Scientist: Which surface of the Nocardia cold-shock protein does this antibody Fv cover? Here are the sequences.

Target: MPGWQRGQVAWFNAEKGFGYLTSATGDAVFVDYRTIDMPGYKTLSPGQAVVFTLTHTSGGPEATQVLPFPRTGDEL

Starting Fv: VH: QVQLVQSGAEVKKPGASVKVSCKAFGYTFKYQAIHWVRQAPGQGLEWVGWILGFDGETRYAQKFQGRVTMTRDTSISTAYMELSRLRSDDTAVYYCARLNIDDNGNFSAYWGQGTMVTVSS VL: DIQMTQSPSSVSASVGDRVTIACQASQEVDDELNWYQQRPGKAPQLLIYKASSLQSGVPSRFSGSGSGTDFTLTINSLQPEDFATYYCQQLGDTGVTFGGGTKLEIK

Colleague: It covers a patch of strands and loops, mainly target G3 to Q8, T22 to A28 and L54 to P61. I mark binder residues VH or VL and number each chain sequentially, without an antibody scheme. All structures and changes in binding here are computed, not measured.

Scientist: What does VL L91→M do in CDR-L3?

Colleague: The modelled interaction gets weaker. Leucine only grazes target A24, and the methionine variant has no reliable pose, so the contacts leave the loss unexplained.

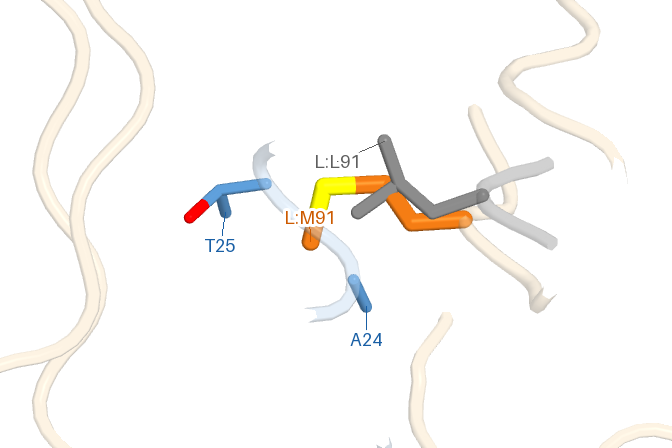
VL L91→M is shown near target A24 and T25, with the old side chain gray, the new one orange and the target residues blue. Each close-up shows one of several predicted models, with close polar atoms joined by dashes; only those that persist from model to model count as bonds in the text.

Scientist: And VH F107→H, in CDR-H3?

Colleague: Predicted binding becomes far weaker. Phenylalanine lightly touches target T25, while the histidine variant cannot be placed with confidence. The hydrophobic ring may support the loop in a way that a smaller, polar ring cannot.

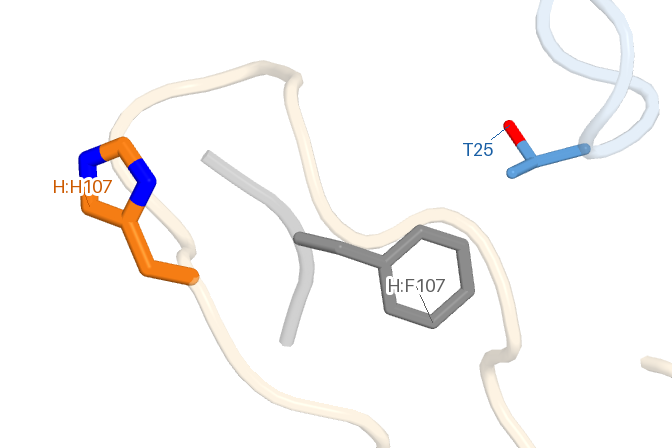
VH F107→H is shown near target T25, with the variant laid onto the earlier pose.

Scientist: What about VH G105→R in the same loop?

Colleague: It weakens the modelled interaction. Glycine just reaches target G3, and the pose with arginine is uncertain. A long side chain may be hard to accommodate, or the loop may need glycine's backbone freedom.

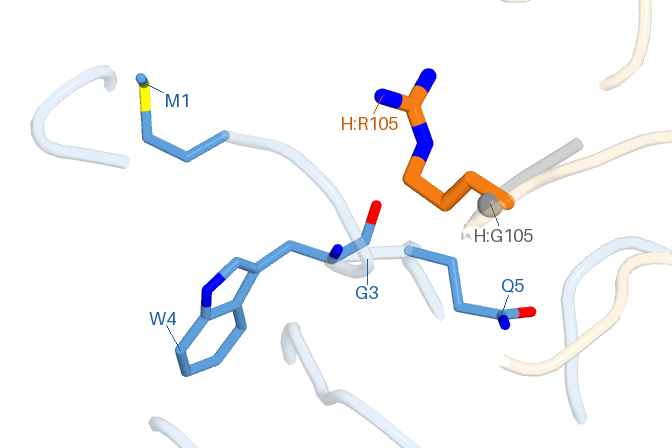
VH G105→R is shown with target M1, G3, W4 and Q5.

Scientist: How does VL K50→F fare in CDR-L2?

Colleague: Computed binding is about the same. Lysine hydrogen-bonds to the backbone of target W4, whereas phenylalanine makes no lasting contact. VL E32 gains a hydrogen bond to the backbone of target R6, which may compensate.

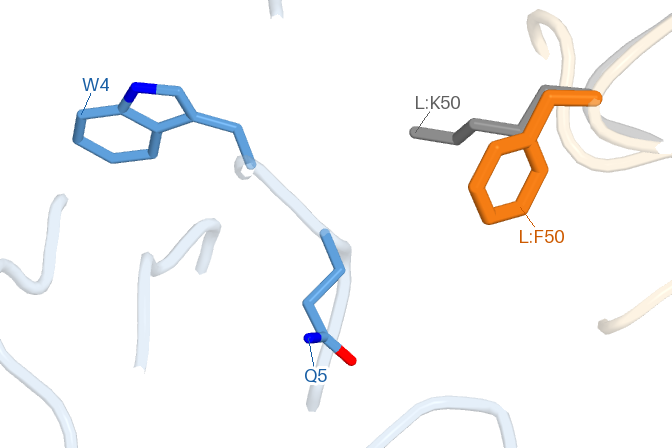
VL K50→F is shown with target W4 and Q5.

Scientist: What happens with VH I101→L in CDR-H3?

Colleague: The modelled interaction weakens. Isoleucine rests against target Q5 and T25, but leucine yields no dependable pose. The two are isomers, so shape probably matters here beyond hydrophobicity alone.

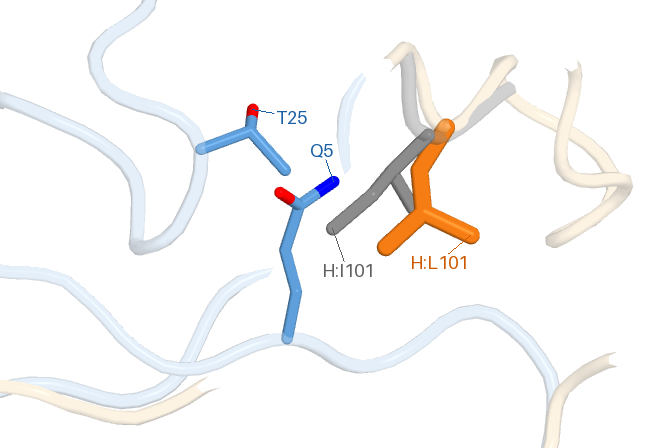
VH I101→L is shown with target Q5 and T25.

Scientist: And VH F54→L, in CDR-H2?

Colleague: The modelled interaction gets stronger, and this variant becomes the parent sequence. Both side chains lie against target Y20 and A28, so no new partner explains the gain. Leucine may fit that hydrophobic spot more comfortably than a rigid ring.

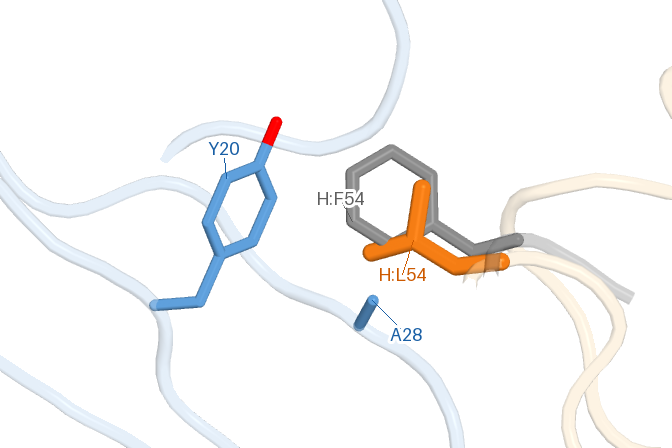
VH F54→L is shown with target Y20 and A28.

Scientist: What does VL V29→I do in CDR-L1?

Colleague: It leaves predicted binding essentially unchanged and is not kept. Neither residue holds a contact with the target. Nearby VL E32 settles against target R6, with no evident benefit.

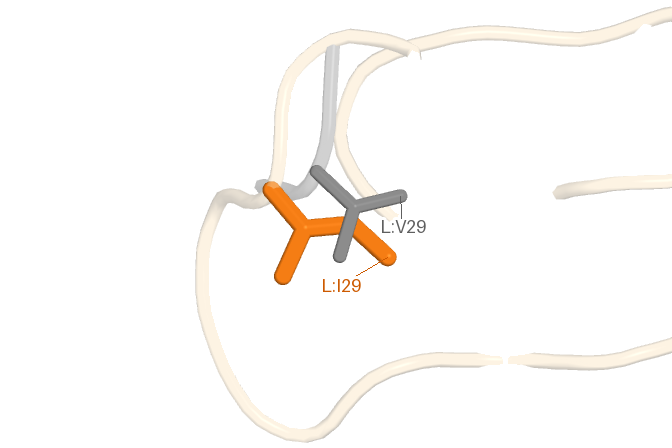
VL V29→I is shown with no target residue close enough to draw.

Scientist: How about VH I101→Y in CDR-H3?

Colleague: That strengthens the modelled interaction, so it joins VH L54 in the parent sequence. Tyrosine meets target Q5 and T25, as isoleucine does. Its broad ring and polar tip plausibly suit these polar residues better, though the contacts alone do not establish that.

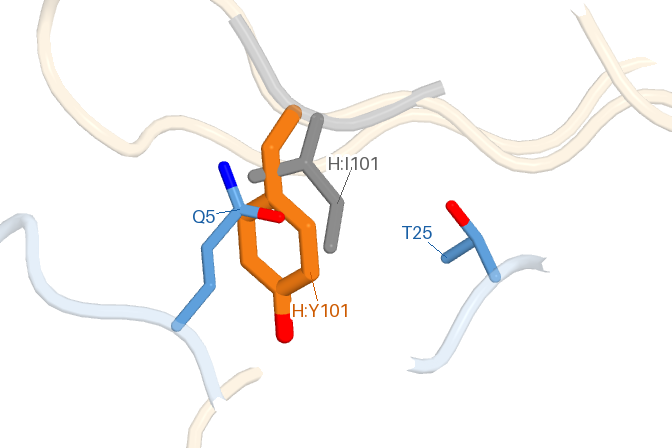
VH I101→Y is shown with target Q5 and T25.

Scientist: And VH Y101→S at that same position?

Colleague: Predicted binding is weaker, so tyrosine stays. Serine gives up the packing against target Q5 and T25 and only skims target Q5, L54 and H56. A hydroxyl on a short side chain apparently cannot replace the ring's surface.

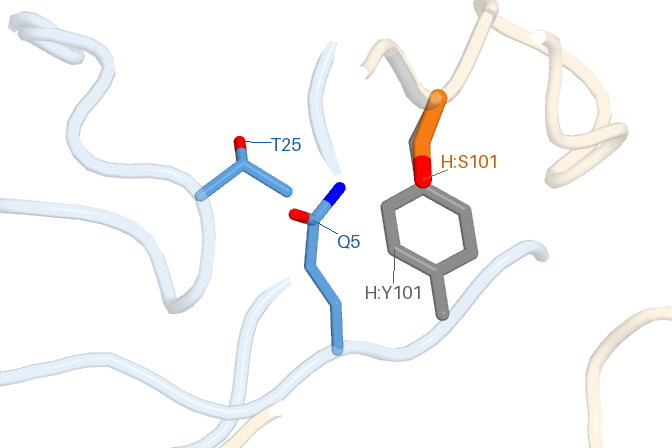
VH Y101→S is shown with target Q5 and T25.

Scientist: What comes of VL E32→L in CDR-L1?

Colleague: The modelled interaction holds level, and the parent sequence stands. Glutamate now only brushes target Q5 and R6. Leucine sits against that arginine, and VL T94 gains contact with target Q8. Perhaps the added packing merely offsets losing a negative charge near a positive one.

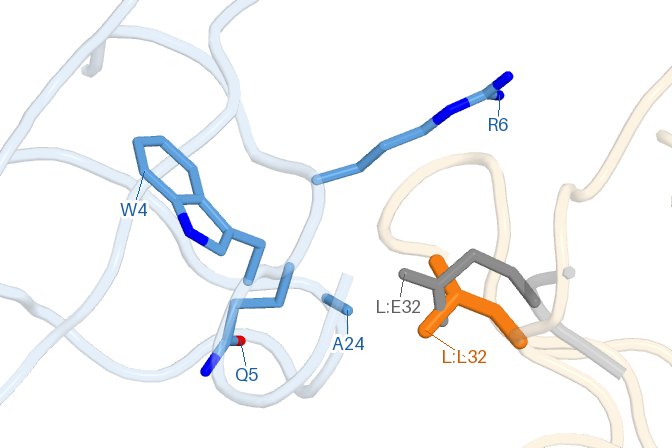
VL E32→L is shown with target W4, Q5, R6 and A24.

Scientist: What about VH G105→L in CDR-H3?

Colleague: This variant has a weaker modelled interaction. Leucine presses on target G3, which glycine hardly reaches, but VH L99 and VH Y101 both lose their packing against target T25. VH L99 forms a backbone hydrogen bond to that threonine instead. The new side chain seems to shift the loop at its neighbours' expense.

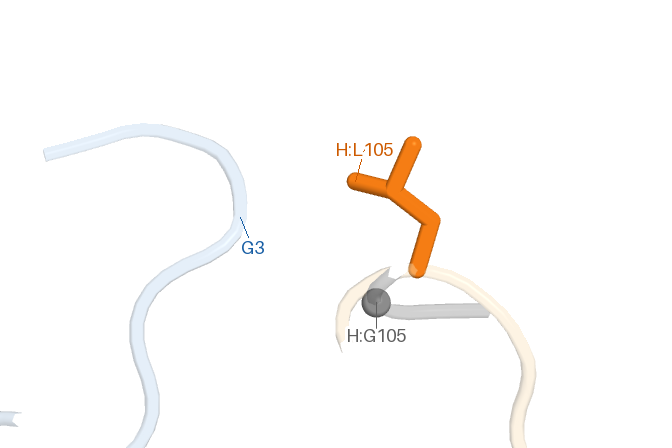
VH G105→L is shown with target G3.

Scientist: And VH Q32→Y, in CDR-H1?

Colleague: Predicted binding gets stronger, and the substitution enters the parent sequence. Glutamine lies against target D27. Tyrosine keeps that contact, extends to target H56 and P61, and hydrogen-bonds to the histidine. VH Y101 also gains a backbone hydrogen bond to target H56. In exchange, hydrogen bonds are lost from VH Y31 to the backbone of target G59 and from VH D103 to the side chain of target H56. Aromatic rings pair well with histidine and proline, which may make the trade worthwhile.

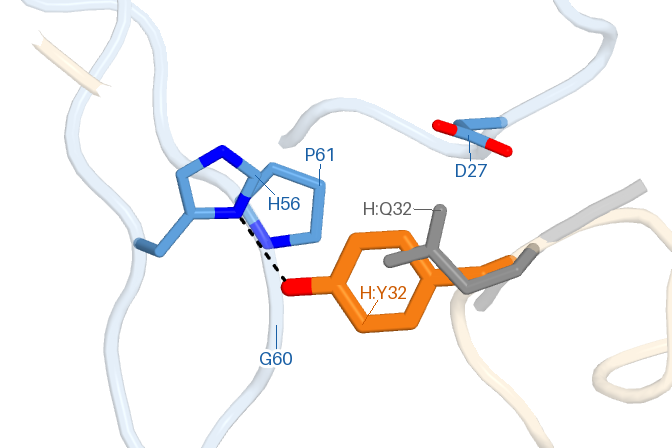
VH Q32→Y is shown with target D27, H56, G60 and P61.

Scientist: How does VH N104→Y fare in CDR-H3?

Colleague: There is no real change in computed binding, so asparagine stays. Either residue makes only glancing contact with target G3, suggesting that the ring finds little extra surface to use.

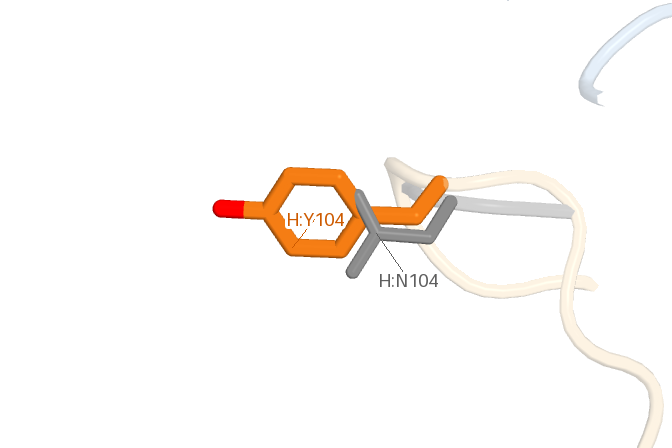
VH N104→Y is shown with no target residue close enough to draw.

Scientist: What does VH L54→Y do in CDR-H2?

Colleague: The modelled interaction gets much weaker. In this parent sequence leucine only grazes target A28, and tyrosine has no persistent contact. So small a lost contact hardly explains so large a drop. Since leucine also outranks phenylalanine, I infer that aromatic bulk fits poorly here.

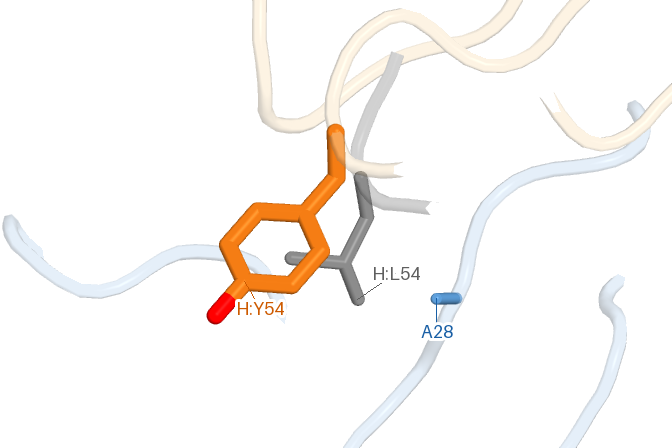
VH L54→Y is shown with target A28.

Scientist: And VH G105→T, in CDR-H3?

Colleague: Predicted binding weakens. Threonine loses glycine's faint contact with target G3, and VH L99 again trades its packing against target T25 for a backbone hydrogen bond. Charged, hydrophobic and small polar replacements all fall behind, which points to glycine's size or backbone flexibility.

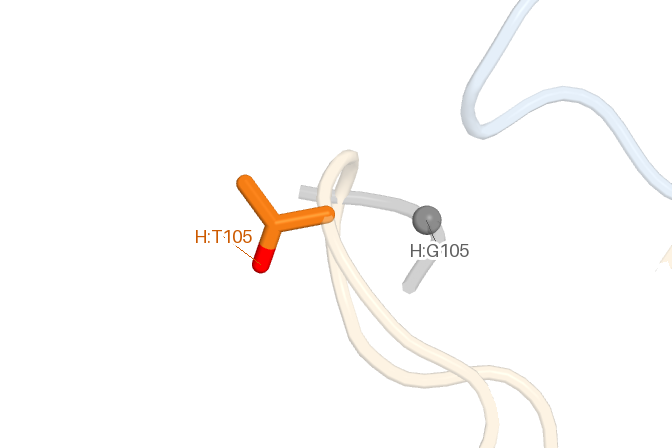
VH G105→T is shown with the old binder laid onto the new pose and no target residue close enough to draw.

Scientist: What happens with VH W50→P in CDR-H2?

Colleague: The modelled interaction stays about the same, and tryptophan is retained. Its ring covers target T22 and G26, whereas proline keeps no stable contact. The rest of the loop may compensate: VH L52 moves from target D27 and A28 to G26, VH G53 forms a hydrogen bond between its backbone and that of target G26, and VH L54 meets target Y20.

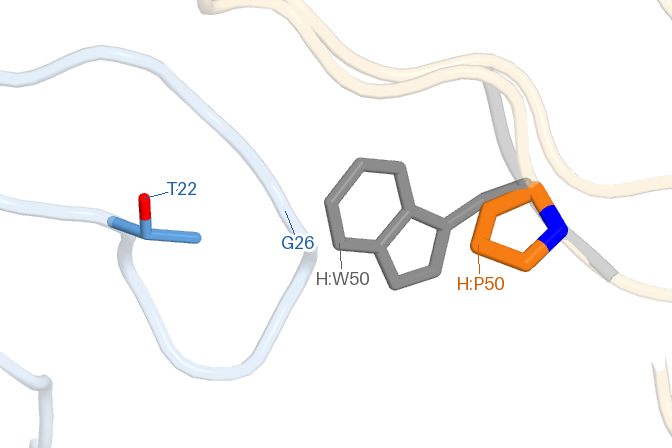
VH W50→P is shown with target T22 and G26.

Scientist: Which sequence ranks highest overall?

Colleague: The one with VH Q32→Y + VH F54→L + VH I101→Y. Its modelled interaction is far stronger than the starting design's, and its interface is predicted with confidence.

Final Fv: VH: QVQLVQSGAEVKKPGASVKVSCKAFGYTFKYYAIHWVRQAPGQGLEWVGWILGLDGETRYAQKFQGRVTMTRDTSISTAYMELSRLRSDDTAVYYCARLNYDDNGNFSAYWGQGTMVTVSS VL: DIQMTQSPSSVSASVGDRVTIACQASQEVDDELNWYQQRPGKAPQLLIYKASSLQSGVPSRFSGSGSGTDFTLTINSLQPEDFATYYCQQLGDTGVTFGGGTKLEIK

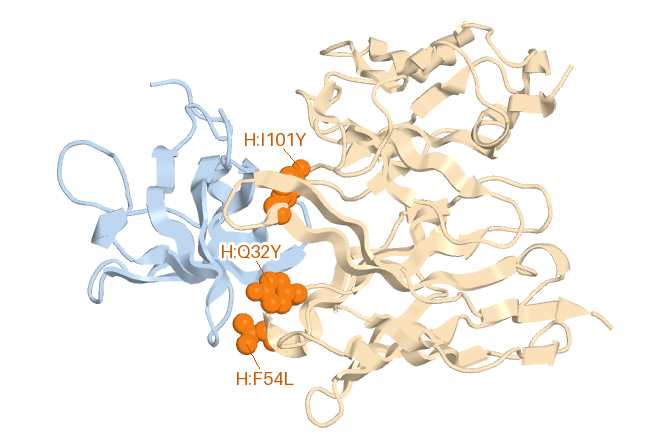
The whole final complex is shown with the target pale blue, the binder pale orange and the side chains that differ from the start as orange spheres.

Scientist: So what does this target want from a binder?

Colleague: The predictions favor close packing over target T25 to A28, extending to Q5, H56 and P61. They prefer tyrosine at VH 32 to span target D27, H56 and P61, tyrosine at VH 101 against target Q5 and T25, and leucine at VH 54.

Around these, VH Y31, A33 and H35 make hydrogen bonds along the central stretch, VH W50, L52 and L99 supply hydrophobic packing, and VH D103 hydrogen-bonds to target T55 and the H56 backbone. VL D30 forms a salt bridge with target R6. Of those positions only VH 50 is varied, and it tolerates proline, so the others' preferences remain open.

The predictions also favor keeping VH G105, VH F107 and VL L91, however light their contacts first appear. They argue against an aromatic ring at VH 54, leucine or serine at VH 101, and adding a side chain at VH 105, even one that gains a contact of its own.